Fitting a nanobody to a CheW-like protein

The surface this nanobody covers is a patch of strands, bordered by loops and helices, on a CheW-like domain-containing protein from Cyanophyceae. It mixes hydrophobic side chains with charged ones. The structures and outcomes described here all come from modelling, so they are plausible forecasts that no experiment has checked.

The target sequence, which may be one domain of the protein: MQVKSLTAYKFHSSQIVYLEYENARLYGEVIEFVESRQVCWVRPLILAVPAIGSDLLPLISLENLTLYDLRQGADLLLPACLFQEAIDSEVIPLLVELNNPETQLVSKADTHQQLRHFINQVWEAYKSEFQAS

The starting nanobody: QVQLVESGGGLVQPGGSLRLSCAASGISYGENIMGWYRQAPGKQRELVARSLYSGSANYADSVKGRFTISRDNDKSTVYLQMNSLKPEDTAVYYCNIKYGPPGGFWADSSWGQGTQVTVSS

Backbone model:
């Protein structure tokens, strides 16, 4: 997350971004940066949560992450200032793991619950950014 | 509740043109993205064209250069001009709107009933 600047931050359609809070990361694809509201319209991809109180991504191995597949869920409109550009080397291994047919997927109900919990935590932490938008 | 009404489908010969329209009603405040999807028999529904709130458009590679999406925000209507139609464009075409409630961070989505496009000699 960048310090506020004189120039409005802008993301591009199809760009992969993430929002990090308490070592969990929400990855998504930018559908549109809505300049008038300073929000990103994001198609969510992955919620990556450290399985044990591990503090560092991407240094955490896949074994220590719980991955939630968000690709079939609803889009999100969140303040653009909360996002950062994602690095391909960080995202590609996660997508490969989600697409692995031997991977045990978390249920859709549990996935939705975890995403709602994550978003609520972010909202509580950054209320002023949501209301300004 | 958002409702979508599609029109303009039909039977056309290869190389022909059609113009689809989709009128939305009941839209709440906030930004919206309108688009067209299609589903051929036995296949999954796929994106054809999407009109972003800014007025920019996204297209599937298979229709780029032949199809044009446009919208009339005053009428909450989106159009799909389909030129140089091919038999592979035969499908049911569905209008979609995604929209965010004022002050919310979850987008809602609504679908039309679909309009048949058939490209055949």
């Amino acid at each position: 997350m960048q310090v506020k600047s004189l120039t409005a931050y802008k993301f591009h359609s199809s760009q992969i971004v993430y929002l990090e809070y308490e070592n969990a990361r929400l990855y998504g694809e930018v559908i549109e940066f809505v300049e008038s509201r300073q929000v990103c319209w994001v198609r969510p991809l992955i919620l990556a949560v450290p399985a044990i109180g591990s503090d560092l991504l991407p240094l955490i191995s896949l074994e220590n992450l719980t991955l939630y597949d968000l690709r079939q869920g609803a889009d999100l409109l969140l303040p653009a200032c909360l996002f950062q550009e994602a690095i391909d080397s960080e995202v590609i291994p996660l997508l490969v793991e989600l697409n692995n047919p031997e991977t045990q997927l978390v249920s859709k109900a549990d996935t939705h619950q975890q995403l709602r919990h994550f978003i609520n935590q972010v909202w509580e932490a950054y209320k002023s950014e949501f209301q300004a938008s | 509740q958002v409702q979508l009404v599609e029109s303009g489908g039909g039977l056309v010969q290869p190389g022909g043109s059609l113009r689809l329209s989709c009128a939305a009603s009941g839209i709440s405040y906030g930004e919206n993205i309108m688009g067209w999807y299609r589903q051929a028999p036995g296949k999954q529904r796929e994106l054809v064209a999407r009109s972003l709130y800014s007025g920019s458009a996204n297209y599937a590679d298979s229709v780029k250069g032949r199809f044009t999406i446009s919208r009339d925000n005053d009428k909450s209507t989106v159009y799909l001009q389909m030129n140089s139609l091919k038999p592979e464009d035969t499908a049911v075409y569905y209008c979609n709107i995604k929209y965010g409630p004022p002050g919310g961070f979850w987008a809602d989505s609504s679908w039309g009933q679909g309009t048949q496009v058939t490209v055949s000699s």

Residues are numbered sequentially along each chain, without an antibody numbering scheme. At the start, the binder's CDR1 loop lies against target V34, R37 and W41, and CDR2 meets target I31 and E32. CDR3 forms backbone hydrogen bonds with target D75 and L77 and reaches a neighboring helix. Every replacement is made in the binder, on the current lead, meaning the best design so far.

Round 1. What does Y53->T do in CDR2?

Result: Predicted binding is greatly improved, and T53 joins the current lead. The tyrosine offers target E32 only a backbone hydrogen bond. Threonine keeps it, adds further hydrogen bonding to E32, and nestles against E32 and target W41. A short side chain with both a hydroxyl and a methyl seems well suited to an acid beside an aromatic ring. Elsewhere, binder N58 gains a hydrogen bond to target S13, while binder S54 loses one to E32 and binder F105 leaves target L78 and I119.

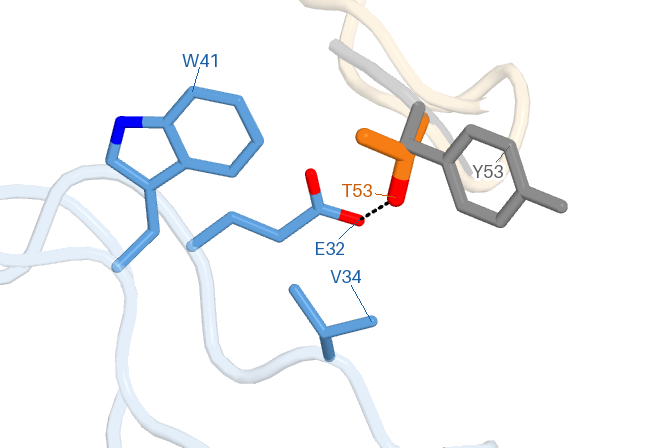
Y53->T beside target E32, V34 and W41, with the old side chain gray, the new one orange and target residues blue. Throughout, dashed lines are the polar contacts of just the one model drawn; some don't hold up in repeat predictions, and the text doesn't count them.

Round 2. How does F105->Y, an added hydroxyl in CDR3, fare?

Result: The design ranks about level, and the current lead stays. Tyrosine gives up the phenylalanine's contacts with target W123 and F130 but keeps the backbone hydrogen bond to target L77. Those aromatic contacts appear dispensable.

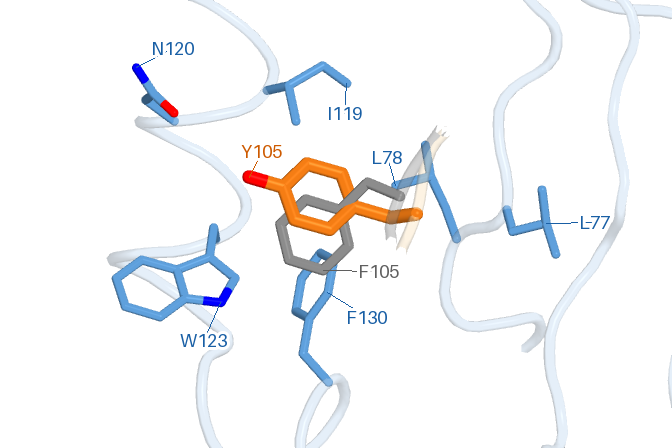
F105->Y with target L77, L78, I119, W123 and F130.

Round 3. What follows from E31->L in CDR1?

Result: Predicted binding is essentially unchanged, so the leucine is not kept. In the current lead, the glutamate only grazes target V34, S36 and R37. Leucine settles against V34 and R37, and binder F105 regains target I119, yet the added contact brings no clear benefit.

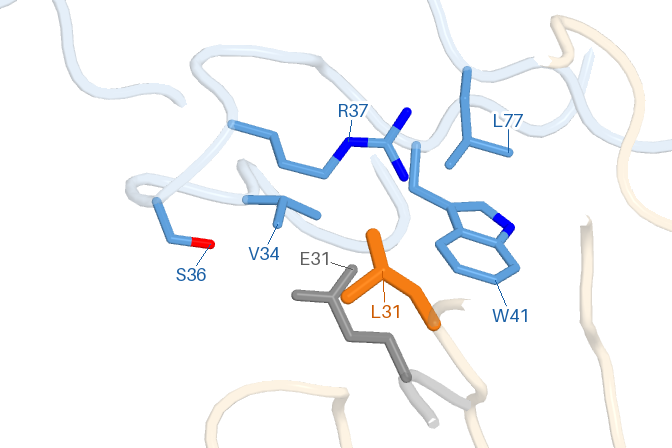
E31->L near target V34, S36 and R37.

Round 4. What comes of I33->T + L52->F + F105->K + W106->M, spanning all three loops?

Result: The variant ranks far lower and is discarded. The model cannot place it reliably, so only the old contacts are known: binder I33 against target W41, L52 against target E32, F105 against target W123 and F130, and W106 against target L76 and L115. Disturbing so much nonpolar contact, and putting a charge at 105, may be too much, but no single replacement can be blamed.

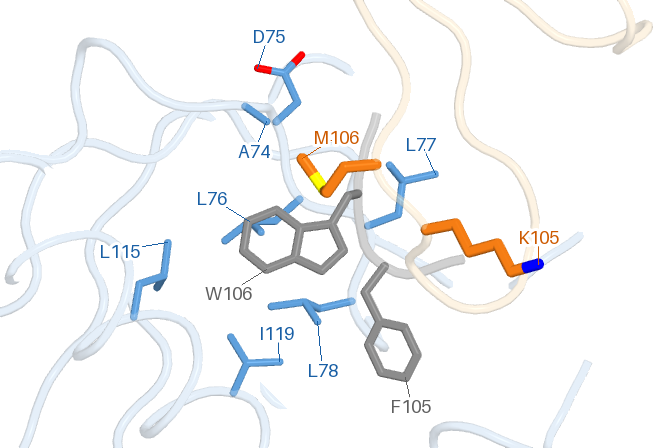
W106->M and F105->K laid onto the earlier pose, with target L76, L77, L78, L115 and I119.

Round 5. And G30->D + G100->H + F105->Y + W106->E, in CDR1 and CDR3?

Result: Predicted binding is improved, and all four are carried forward. Where glycine made no lasting contact, H100 hydrogen-bonds to target R37 and touches target L77. Y105 trades target W123 and F130 for the hydrophobic group of L76, L78 and I119. E106 gives up the tryptophan's contacts with target L76 and L115, instead meeting A74 and hydrogen-bonding to H112. Binder D30, like the glycine before it, has no steady partner. Binder S54 recovers its bond to target E32, and N58 loses its bond to target S13. Since Y105 alone was neutral, the gain probably needs at least one of the others.

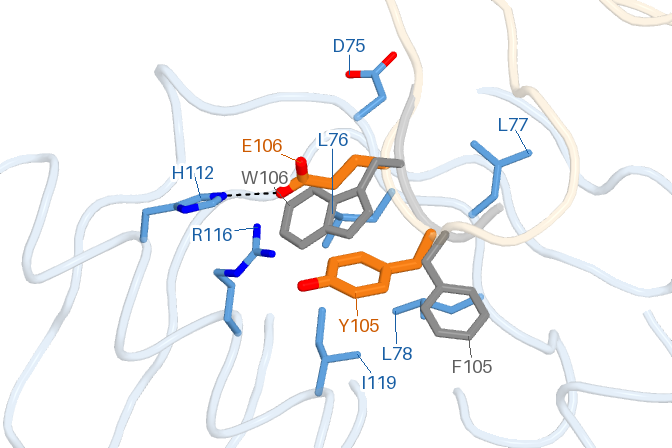
F105->Y and W106->E among target L76, L78, H112 and I119.

Round 6. Where does R50->P + L52->F + K98->R + H100->V leave the design?

Result: It falls far below the current lead and is dropped. Proline loses the arginine's contact with target I31, and may also distort the binder's strand. V100 touches target W41 and L77 but cannot hydrogen-bond to R37. F52 adds contact with target I31, and R98 preserves the salt bridge to target D75. Binder T53, though untouched, no longer rests against target E32 and W41, which suggests a disturbed CDR2.

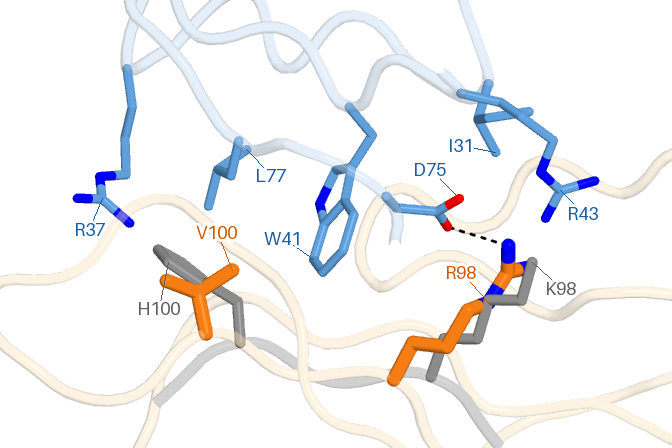
K98->R and H100->V with target R37, W41, D75 and L77.

Round 7. What about N58->Q, a longer amide in CDR2?

Result: There is no real change in rank, and N58 stays. Asparagine only brushes target S13 and I31, whereas glutamine hydrogen-bonds to S13 and the backbone of I31. Binder K98 meanwhile loses some contact with target D75. Bonds at the rim may earn little because water can serve the same groups.

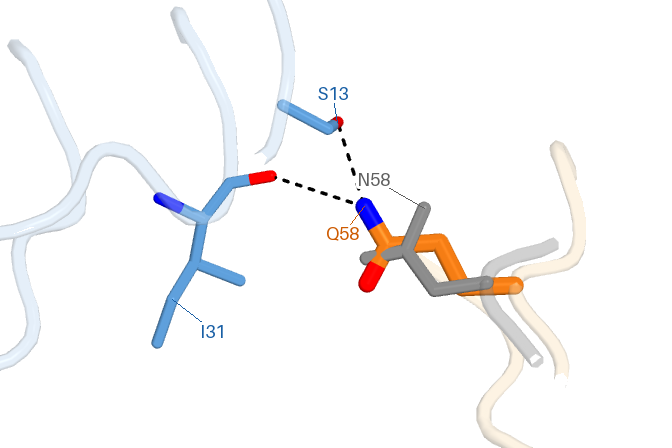
N58->Q beside target S13 and I31.

Round 8. How does an acid, N58->D, compare?

Result: Predicted binding holds steady, and the current lead is retained. Aspartate turns the asparagine's faint contact with target S13 into a hydrogen bond, but that bond again appears to count for little.

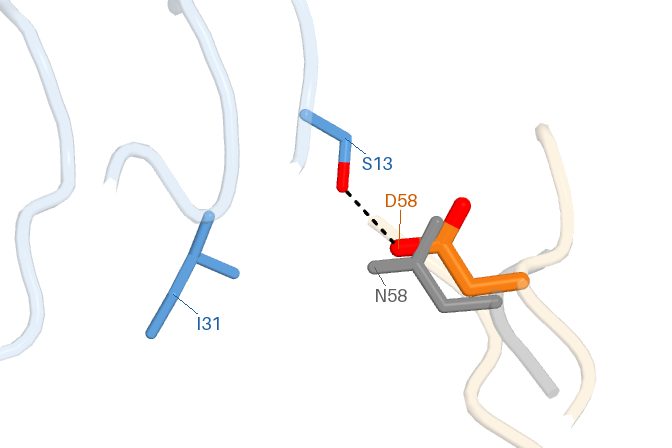
N58->D beside target S13 and I31.

Round 9. What does E31->L do in the present background?

Result: It ranks about the same and is not adopted. Here the glutamate has a hydrogen bond to target S36 and a salt bridge to target R37. Leucine forfeits both and only skims the surface, and binder H100 also loses its bond to R37. However, binder D30 now forms a salt bridge with that arginine, plausibly making up the loss.

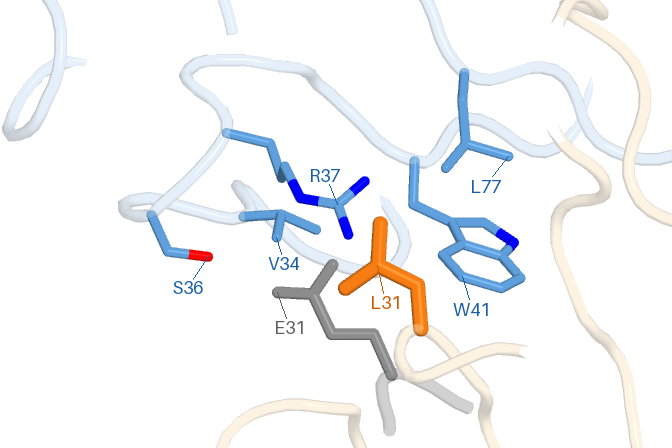
E31->L with target V34, S36, R37, W41 and L77.

Round 10. What is the effect of S28->T + E31->Y + S54->T + H100->G?

Result: Predicted binding is reduced, and none is kept. Y31 lies against target R37, W41 and L77 but lacks the glutamate's polar bonds. G100 loses the histidine's bond to R37 and most of its contact with L77. T54 retains only the backbone bond to target E32, and binder position 28 has no steady contact either way. Losing both polar links to R37, with no substitute this time, is a possible cause.

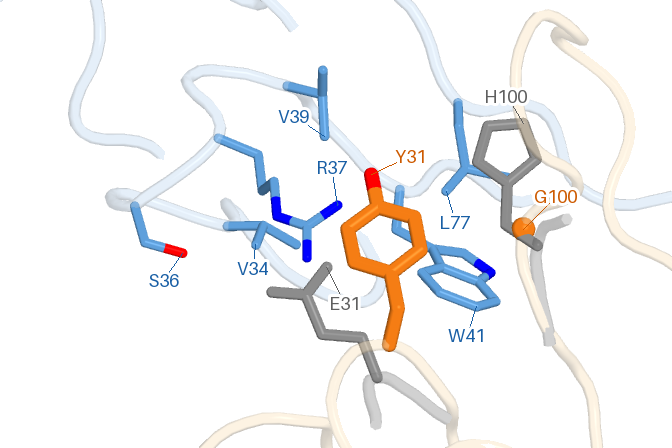
E31->Y and H100->G near target S36, R37, W41 and L77.

Round 11. What happens with S54->T by itself?

Result: The ranking hardly moves, and serine stays. Its hydrogen bonds to target E32 give way to a glancing touch from threonine. They therefore seem expendable, and this replacement alone is unlikely to explain the previous round.

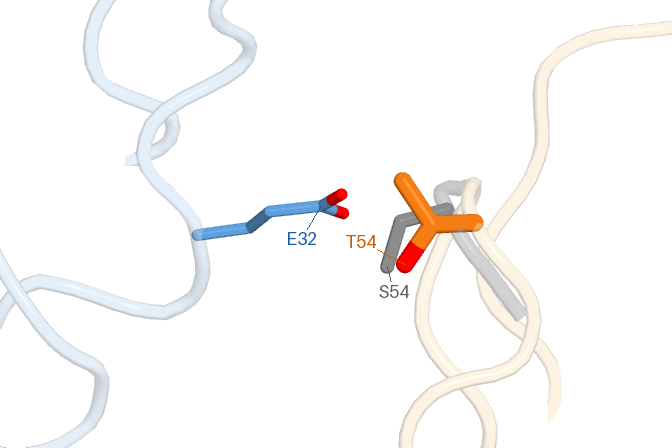
S54->T next to target E32.

Round 12. How does the binder take R50->S + N58->F + Y99->S + Y105->H?

Result: Predicted binding is sharply reduced, and the set is rejected. The binder shifts on the target. H105 loses the tyrosine's contacts with target L76, L78 and I119, along with the backbone bond to L77. S50 leaves target I31, F58 moves against I31 and target W41, and S99 loses a faint touch on W41. The salt bridge from binder K98 to target D75 breaks, as do the links from H100 to target R37 and E106 to target A74. A more polar ring may suit the hydrophobic group poorly, though the other replacements could share the blame.

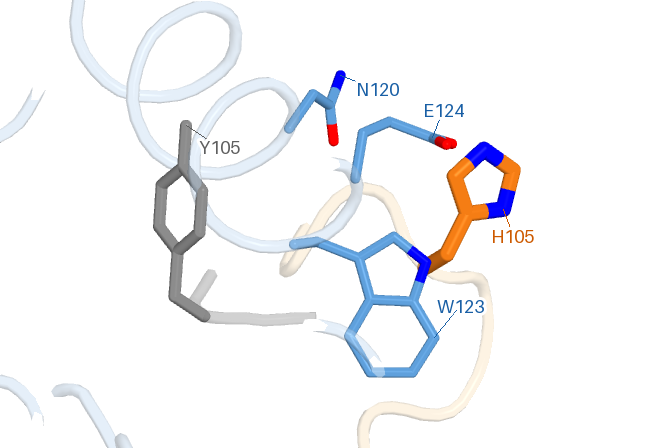
Y105->H with the old binder laid onto the new pose, near target N120, W123 and E124.

Round 13. What does I33->Y, a larger side chain in CDR1, bring?

Result: This single replacement ranks far lower, so isoleucine remains. Both residues touch target W41, and tyrosine even adds a hydrogen bond to target E32, while binder N58 gains one to target S13. But binder T53 loses its close fit against E32 and W41. The ring probably crowds out the threonine, at a cost the new bonds cannot repay.

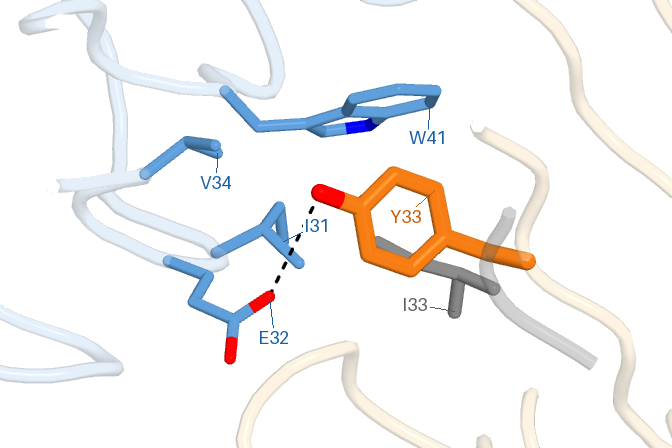
I33->Y among target I31, E32, V34 and W41.

Round 14. Where does L52->Y + H100->F + Y105->I + A107->H land?

Result: Predicted binding is much reduced, and the current lead stands. CDR3 looks well engaged. F100 exchanges the bond to target R37 for contact with W41 and L76, I105 holds the hydrophobic group, and H107 adds hydrogen bonds to target D75, though it leaves W41. In CDR2, however, Y52 moves from target E32 to I31, R50 loses I31, and T53 loses its close fit and a hydrogen bond to E32. That damage may outweigh the gains.

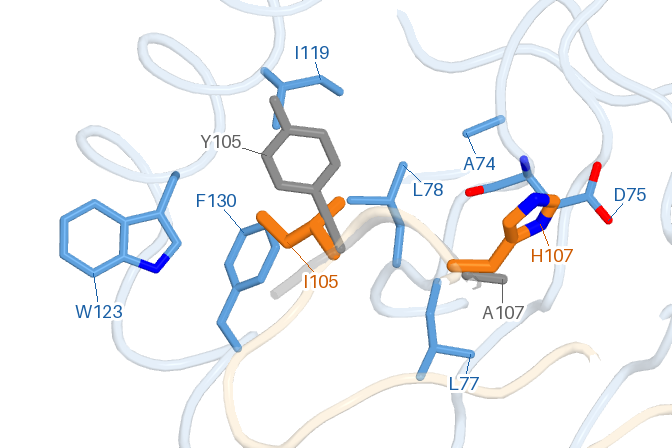
Y105->I and A107->H with target A74, D75, L78, I119 and F130.

Round 15. What do we get from E31->L + N58->Q + Y99->W + A107->I?

Result: The design ranks higher and becomes the current lead. I107 keeps the alanine's contacts with target W41 and D75, including the backbone bond, and extends to target L76. W99 and Q58 touch the target as lightly as their predecessors. L31 rests against target R37, whose salt bridge passes to binder D30. The gain comes despite losing the salt bridge from binder K98 to D75, the bond from H100 to R37 and the contact of E106 with target A74. As L31 and Q58 were each neutral alone, better hydrophobic filling by I107 is an attractive but unproven explanation.

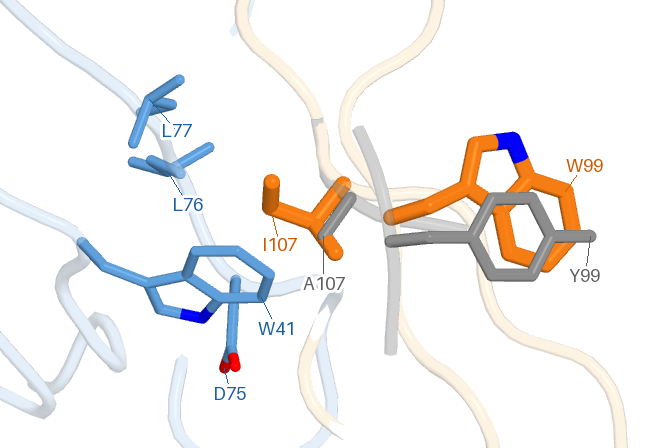
A107->I and Y99->W near target W41, D75, L76 and L77.

Round 16. What follows from D30->W + L52->G + Y105->L + I107->L?

Result: Predicted binding drops steeply, and the variant is set aside. No dependable placement emerges, so new contacts cannot be read. The replacements remove the acid paired with target R37 and the side chain lying against target E32, and reshape both residues touching target L76. Any of these could matter.

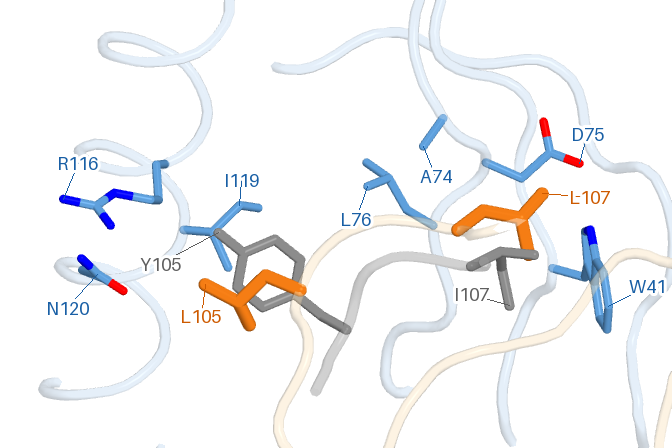
Y105->L and I107->L laid onto the earlier pose, with target W41, D75, L76 and I119.

Round 17. What does D108->S do in CDR3?

Result: Predicted binding is about unchanged, and D108 stays. Neither side chain makes lasting contact with the target, which presumably explains the indifference to this charge.

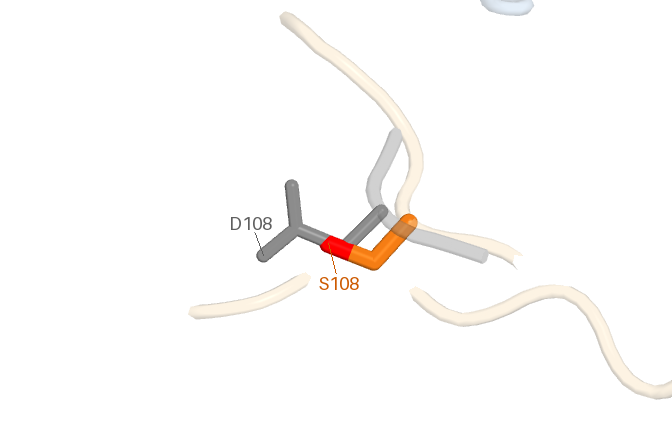
D108->S, with no target residue close enough to be drawn.

The best design overall is the one from round 15, which ranks far above the start and has a confidently modelled interface. It carries G30->D + E31->L + Y53->T + N58->Q + Y99->W + G100->H + F105->Y + W106->E + A107->I.

Its sequence: QVQLVESGGGLVQPGGSLRLSCAASGISYDLNIMGWYRQAPGKQRELVARSLTSGSAQYADSVKGRFTISRDNDKSTVYLQMNSLKPEDTAVYYCNIKWHPPGGYEIDSSWGQGTQVTVSS

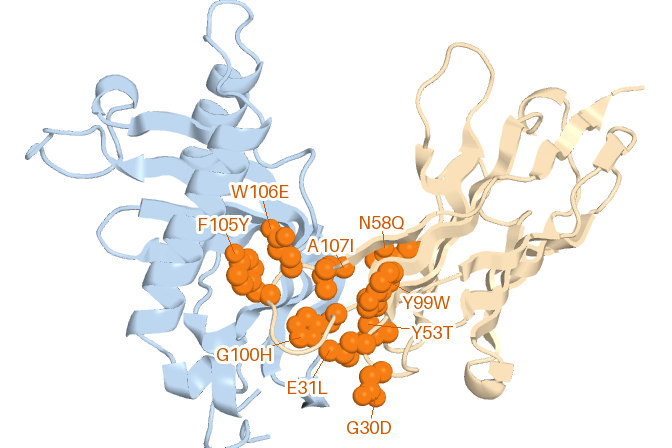
The whole final complex, with the target pale blue, the binder pale orange and side chains that differ from the start as orange spheres.

What, then, does this target want from a binder? The predictions favor a compact fit around target E32 and W41, with threonine at binder position 53 and isoleucine at 33, the two choices best supported by single replacements. Binder R50 and L52 flank that site, and every variant altering either ranks far lower, though always with other changes present.

In CDR3, the predictions favor backbone hydrogen bonds to target D75 and L77, backed by largely hydrophobic side chains: tyrosine at binder 105 against target L76, L78 and I119, and isoleucine at 107 against target W41 and L76. Binder H100 covers target L77 and E106 bonds to target H112, although neither is tested alone. Target R37 seems to want an acid nearby, from either binder position 30 or 31.

Binder positions 54, 58 and 108 tolerate the modest single changes tried, and extra hydrogen bonds at the rim bring no clear predicted gain. The things to avoid are bulk at binder 33, anything that dislodges T53 and, more tentatively, a charged or strongly polar side chain at 105.